# Mutating a minibinder against a Caudoviricetes RlpA family protein

The target is a septal ring lytic transglycosylase RlpA family protein from unclassified Caudoviricetes, possibly a single domain of it.

Target sequence: MLIKNISAASLALLATVLNPANALAECFYATATYYSNYYEGRKTANGETFSNSGYTAAIADWRGFGSYRVTNERTGASVDVYANDTGDFGDNIDLSQAAFSAIGNLDSGILDVEVCRL

Starting binder sequence: MDLEAEKERVADESDRFNARRDAGDDDPAERERLKREGRRVLDAVAAYLADNPDVDLDPLFAFAARYGGVDKRAAIALYRLVRRQRREQAAR

All structures and outcomes here are computed predictions, and none has been confirmed by experiment.

## Trial 1: K72→N

K72, in the binder's helix 4, lies against target T33, hydrogen-bonds to the backbone of Y34 and forms a salt bridge with D94. What happens with asparagine in its place?

Result: The variant underperforms the starting design by a wide margin in silico, with no reliable binding pose. Asparagine is shorter and uncharged, so it gives up the salt bridge and probably cannot reach Y34.

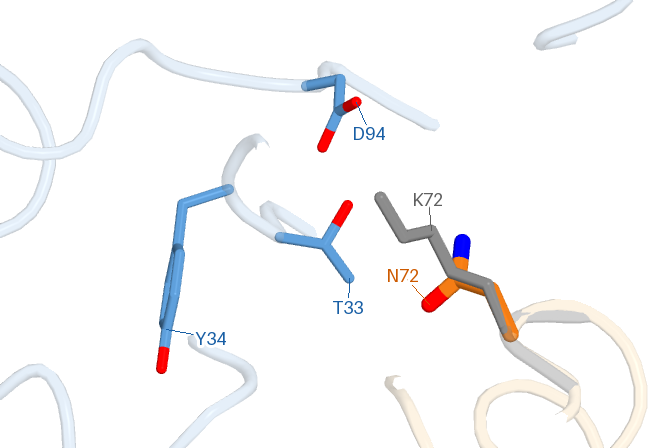
K72→N laid onto the earlier pose near target T33, Y34 and D94, with the old side chain gray, the new one orange and target residues blue. Here and below, any dashes link polar atoms that lie close in one sampled model; a bond that most other predictions lack is treated as absent in the text.

## Trial 2: A64→W

Binder A64, in helix 3, only grazes target I110. How does tryptophan fare here?

Result: It makes a far poorer predicted binder, which cannot be placed on the target with confidence. The large ring may not fit the space that alanine occupies.

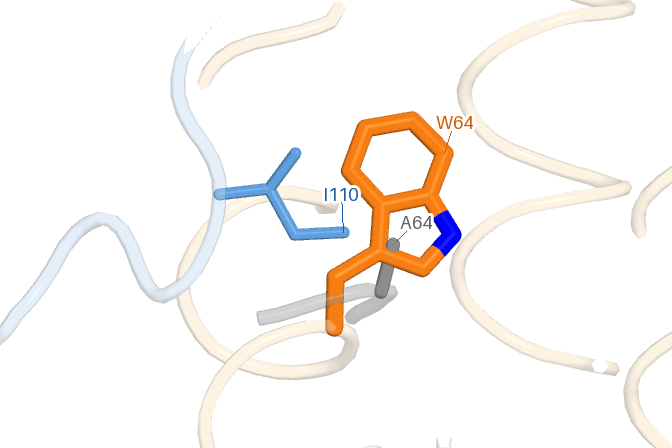
A64→W beside target I110.

## Trial 3: K72→T

What if threonine replaces binder K72, the partner of target T33, Y34 and D94?

Result: The design underperforms badly in silico, and its docking becomes uncertain. Like asparagine, threonine lacks the length and positive charge that seem to suit the acidic D94.

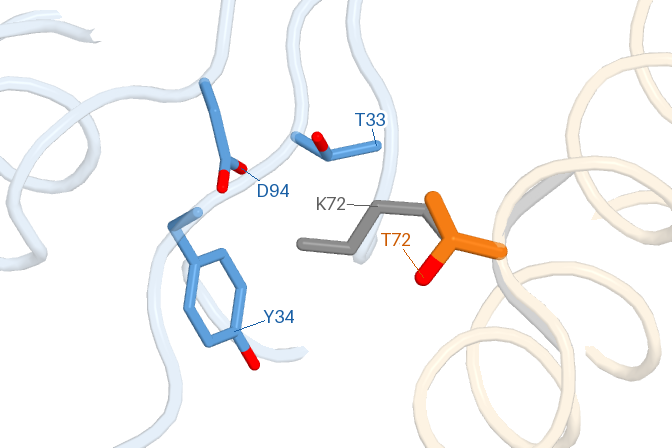
K72→T laid onto the earlier pose near target T33, Y34 and D94.

## Trial 4: A65→H

Binder A65, in helix 3, rests against target S108. What does histidine do there?

Result: This is a much poorer predicted binder, with no dependable pose. The helix runs close to the target here, and a ring probably crowds it.

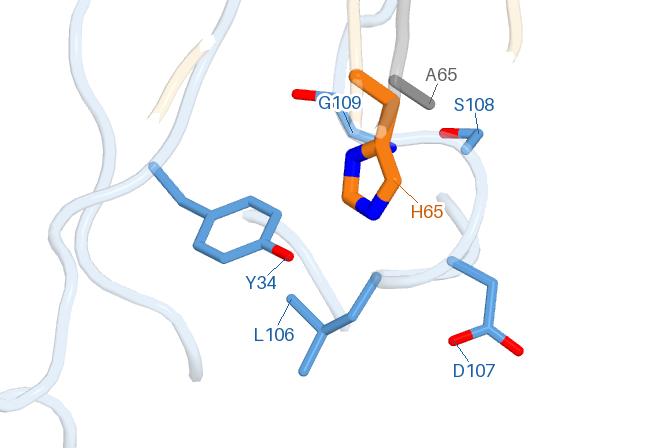
A65→H near target Y34 and L106 through G109.

## Trial 5: D22→W

Binder D22, in helix 1, sits at the fringe of target S36, N37 and Y38. What follows from a mutation to tryptophan?

Result: The variant heavily underperforms in silico and yields no trustworthy complex. A bulky, largely nonpolar ring may suit this polar stretch less well than a small hydrogen-bond acceptor does.

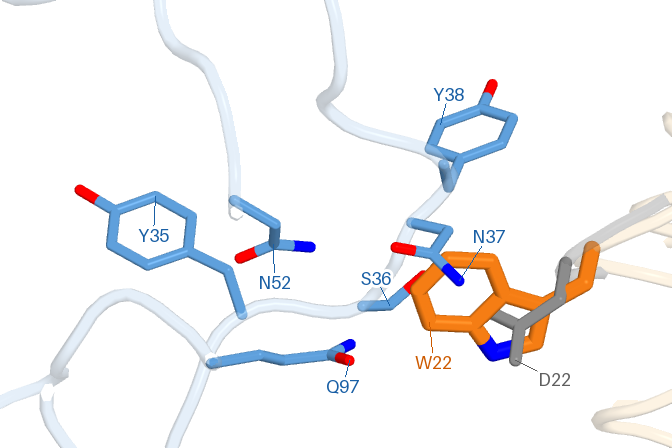
D22→W laid onto the earlier pose near target Y35 through Y38, N52 and Q97.

## Trial 6: R80→Y

From helix 4, binder R80 hydrogen-bonds to the target strand residues T31 and N92. How does tyrosine compare?

Result: Tyrosine gives a far poorer predicted binder whose position on the target is unresolved. One hydroxyl on a rigid ring probably cannot replace arginine's several donors on a flexible chain.

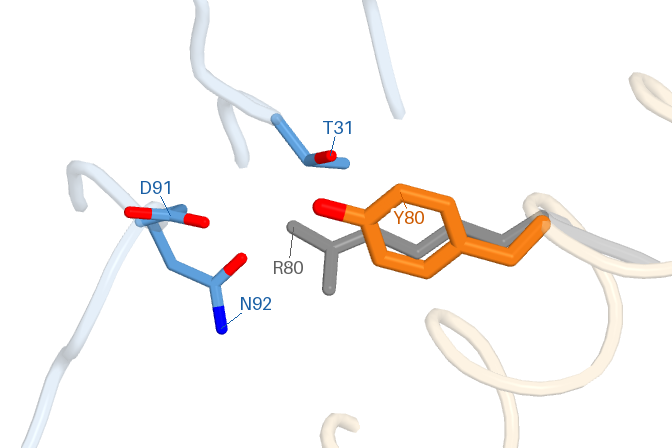
R80→Y laid onto the earlier pose near target T31, D91 and N92.

## Trial 7: R80→H

And if histidine replaces binder R80 and its hydrogen bonds to target T31 and N92?

Result: It too underperforms severely in silico, without a credible pose. Both rings lack arginine's flexible reach and dependable positive charge, which likely matters beside the target's acidic D91.

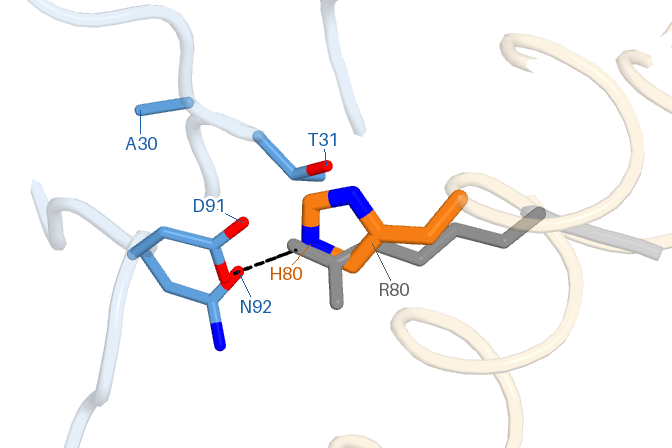
R80→H near target A30, T31, D91 and N92.

## Trial 8: S14→T

Binder S14, in helix 1, has no consistent contact with the target. What is the effect of threonine?

Result: The variant outperforms the starting design in silico and becomes the best design so far. T14 makes no lasting contact either, so the interface does not explain the gain. The added methyl group may act within the binder.

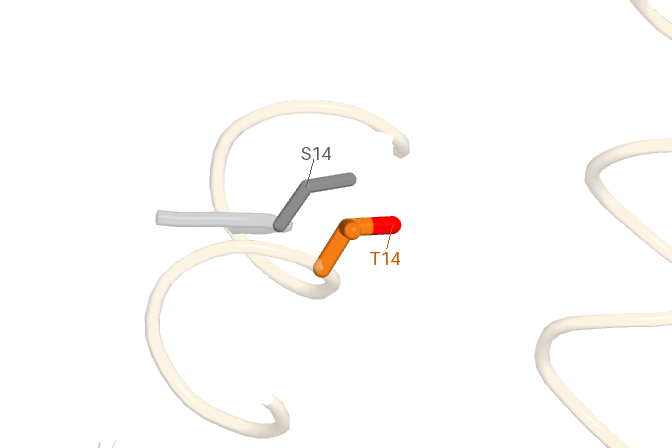
S14→T, with no target residue near enough to draw.

## Trial 9: A65→I

In the design carrying T14, binder A65 lightly brushes target D107, S108 and G109. What does isoleucine bring?

Result: A far poorer predicted binder emerges, with no convincing placement. As with histidine, the likely problem is too much bulk in a narrow gap.

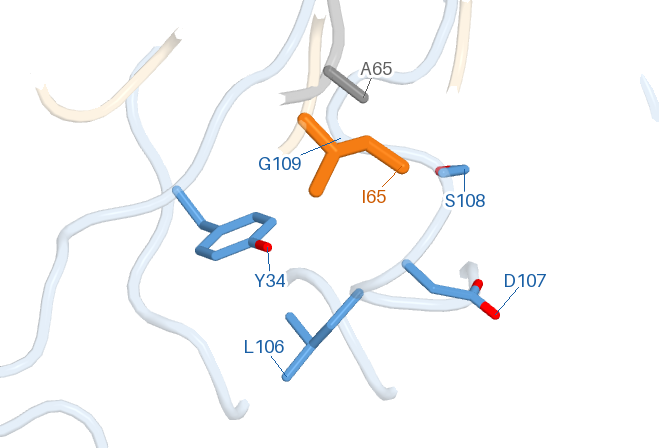
A65→I near target Y34 and L106 through G109.

## Trial 10: K72→S

Binder K72 still engages target T33, the Y34 backbone and D94. How does serine perform?

Result: It greatly underperforms the best design so far in silico, and no pose can be trusted. Three short, neutral replacements now agree, suggesting that polarity alone cannot stand in for lysine's reach and charge.

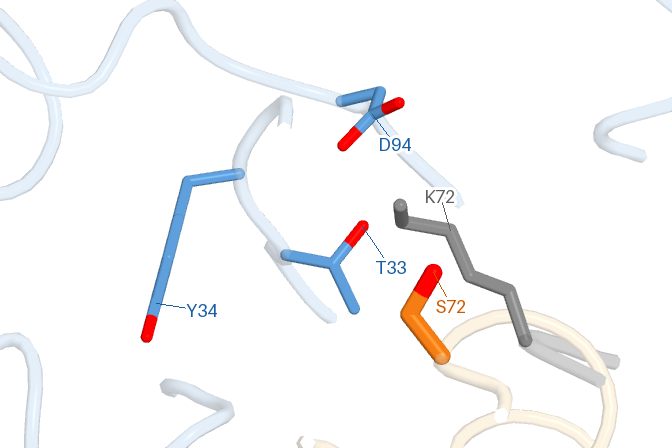
K72→S near target T33, Y34 and D94.

## Trial 11: G69→Q

Binder G69, in helix 3, makes no regular contact with the target. What changes with glutamine?

Result: The variant is a far better predicted binder and is carried forward. Q69 lies against target Y34 and S36 and hydrogen-bonds to the backbone of both, while binder A65 settles against S108. Glutamine appears long enough to bring its amide to backbone groups that glycine left unused, and it may also steady the helix.

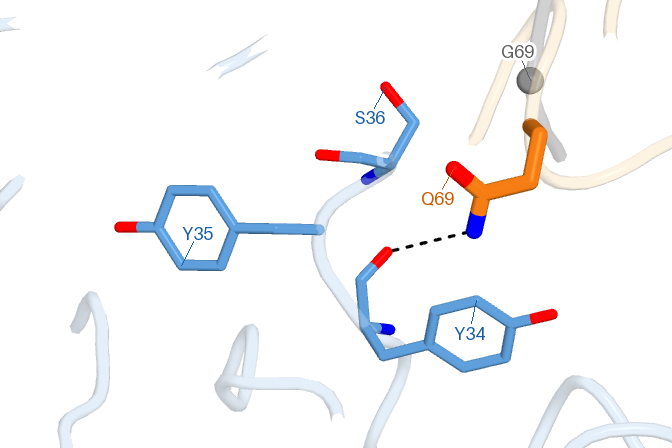
G69→Q beside target Y34, Y35 and S36.

## Trial 12: A65→V

With T14 and Q69 in place, binder A65 touches target S108. What happens when it becomes valine?

Result: Valine underperforms in silico, though less drastically than histidine or isoleucine did. V65 contacts target S108 and G109, and binder D22 gains a hydrogen bond to S36. However, binder Q69 loses its packing with Y34, and K72 with T33. Even a modestly larger side chain seems to disturb the fit nearby.

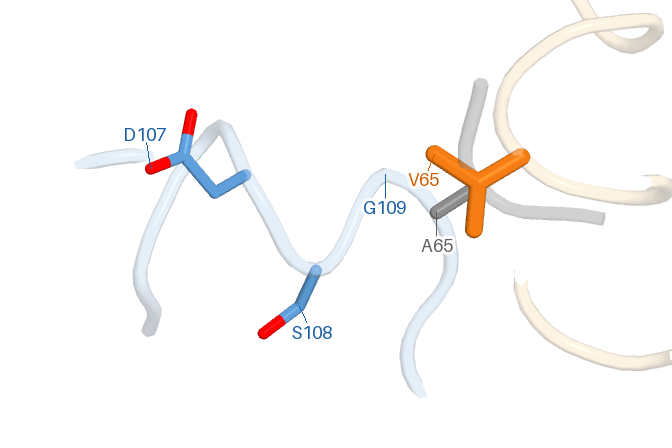
A65→V beside target D107, S108 and G109.

## Trial 13: D22→P

Binder D22 is now modelled against target N37, hydrogen-bonding to the backbone of N37 and Y38. What does proline do in this position?

Result: The mutation makes a much poorer predicted binder, and the pose moves. P22 has no stable target contact, binder Q69 loses both backbone hydrogen bonds, and K72 comes away from target T33. Like tryptophan, proline removes the carboxylate that appears to suit this spot, and it may also distort helix 1.

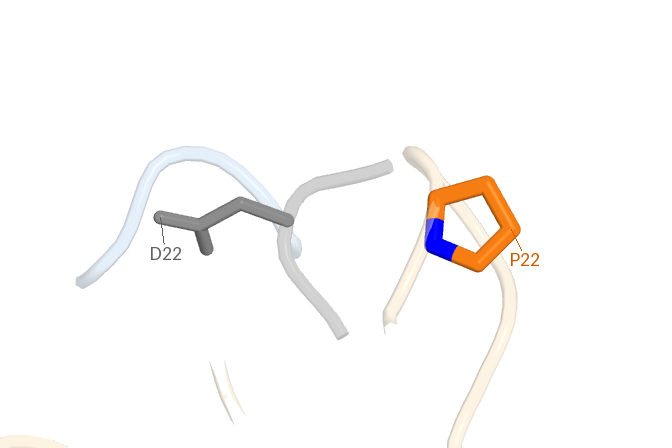
D22→P with the old binder laid onto the new pose and no target residue near enough to draw.

## Trial 14: Q69→A

Binder Q69 nestles against target Y34 and S36 and bonds to their backbone. How does alanine compare?

Result: Alanine underperforms sharply in silico. A69 no longer holds any target contact, and binder K72 loses its packing against D94. Since alanine favors helices, glutamine's advantage probably comes from its contacts more than from helix stability.

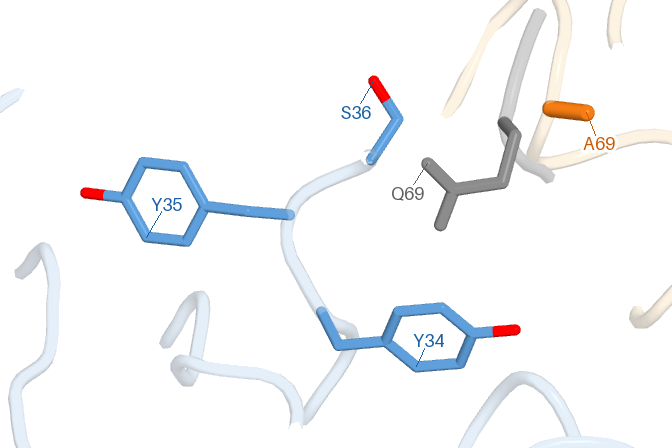
Q69→A near target Y34, Y35 and S36.

## Trial 15: G68→M

Binder G68, in helix 3, has no persistent partner on the target. What comes of methionine there?

Result: It outperforms the best design so far in silico and takes its place. M68 fits against target T33, Y34, G109 and I110, although binder A65 loses its contact with S108 and Q69 its packing with Y34. The flexible, nonpolar side chain likely fills a partly hydrophobic space well enough to outweigh those losses.

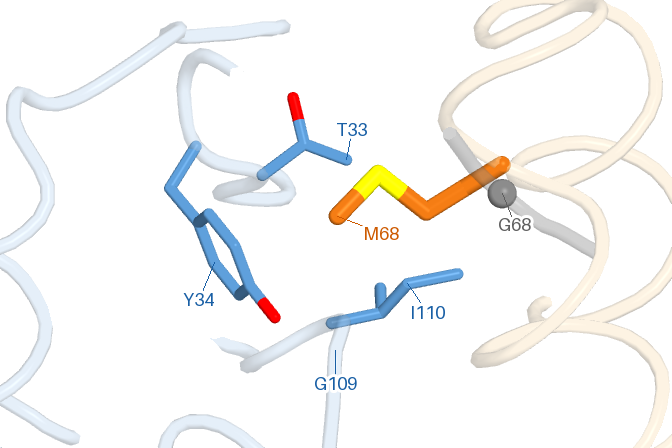
G68→M among target T33, Y34, G109 and I110.

## Trial 16: A75→T

In the design with T14, M68 and Q69, binder A75 in helix 4 just skims target I110. What is the effect of threonine?

Result: The variant is a far poorer predicted binder. T75 still only skims I110, while binder M68 loses its contact with that residue. A branched, polar side chain may upset this nonpolar cluster, though the contacts only partly explain so large a drop.

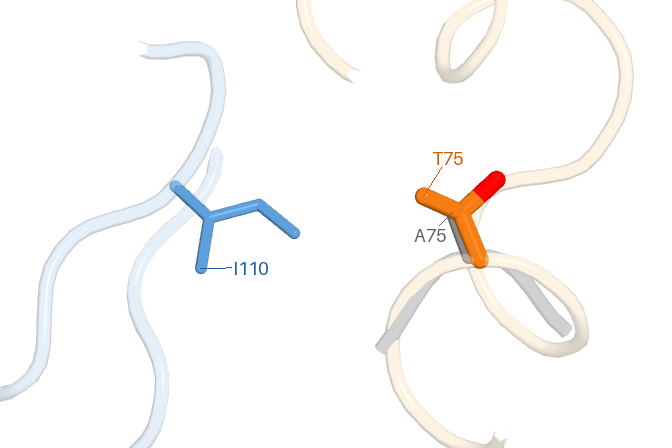
A75→T beside target I110.

## Trial 17: Q69→G

Binder Q69 bonds to the backbone of target Y34 and S36 and leans on S36. What if it reverts to glycine with M68 present?

Result: The reversion underperforms by a large margin in silico. G69 keeps no hold on the target, and binder M68 parts from I110. Methionine does not make up for glutamine, whose hydrogen bonds may help position it.

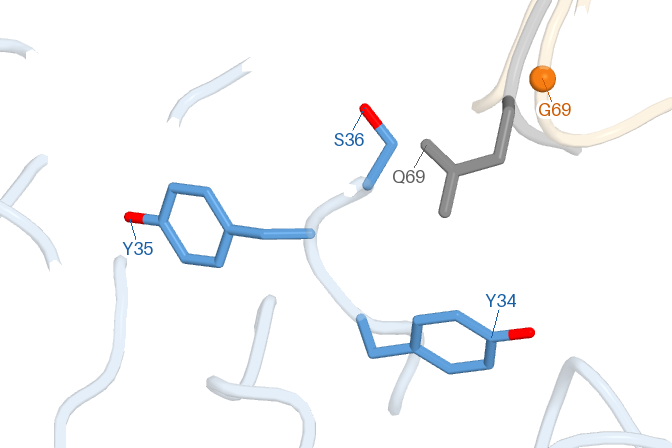
Q69→G near target Y34, Y35 and S36.

## Trial 18: Y79→I

Binder Y79, in helix 4, lies across target T31, I110 and D112 and hydrogen-bonds to D112. How does isoleucine fare?

Result: Isoleucine gives a much poorer predicted binder, with no well-supported pose. It is hydrophobic but lacks both the broad ring and the hydroxyl, and either loss could be responsible.

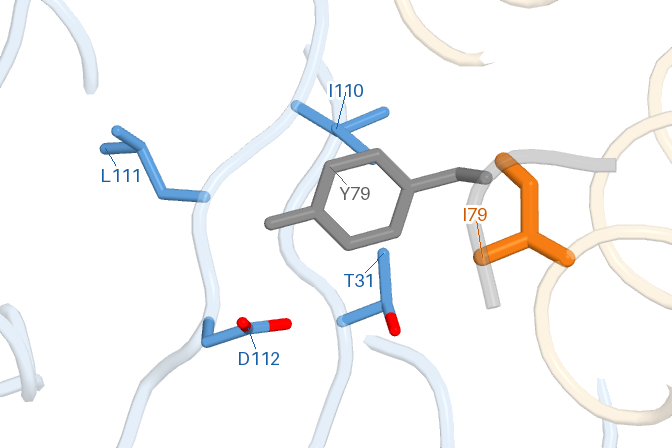
Y79→I near target T31, I110, L111 and D112.

## Trial 19: D26→M

Binder D26, in a loop, sits against target Y38. What does methionine change?

Result: The variant performs about equally in silico and is not kept. M26 also touches Y38, and binder R21 gains a hydrogen bond to S36. The contact with Y38 apparently does not depend on a negative charge.

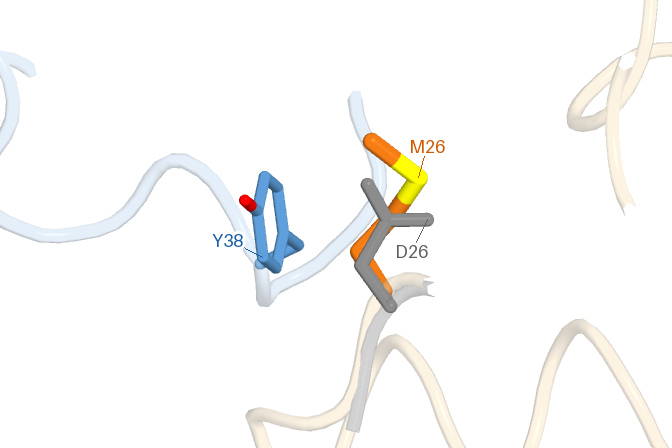
D26→M beside target Y38.

## The final design

The best design overall comes from trial 15 and carries S14→T, G68→M and G69→Q. It is a far better predicted binder than the starting design, and its interface is modelled with confidence.

Final binder sequence: MDLEAEKERVADETDRFNARRDAGDDDPAERERLKREGRRVLDAVAAYLADNPDVDLDPLFAFAARYMQVDKRAAIALYRLVRRQRREQAAR

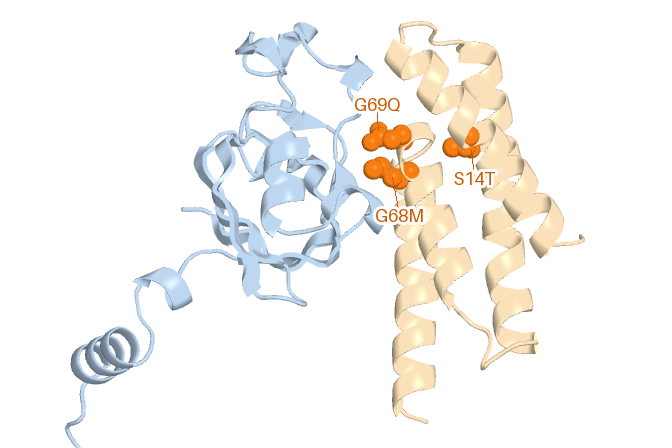
The final complex, with the target pale blue, the binder pale orange and the side chains that differ from the start as orange spheres.

## What does this target want from a binder?

The predictions favor long, positively charged side chains on binder helix 4. K72 reaches target D94 and the Y34 backbone, while R80 bonds to T31 and N92 and, in the final design, pairs with D91. Tyrosine is favored at binder position 79, covering target T31 and I110 and bonding to D112. Binder R73 and R83 form salt bridges with D88 and D112, and I76 rests on T31, T33 and N92, but these three positions are untested.

On helix 3, the predictions favor glutamine at 69 for the backbone of target Y34 and S36, and flexible, nonpolar methionine at 68 for the patch around Y34 and I110. On helix 1, they prefer aspartate at 22, beside target S36 to Y38, and threonine at 14 for unclear reasons. Binder position 26 accepts either aspartate or methionine.

The changes to avoid, by these predictions, are short neutral residues at binder position 72, rings at 80, isoleucine at 79, glycine or alanine at 69, and tryptophan or proline at 22. The alanines at 64, 65 and 75 appear best left small, since every larger residue tried there gives a poorer predicted binder.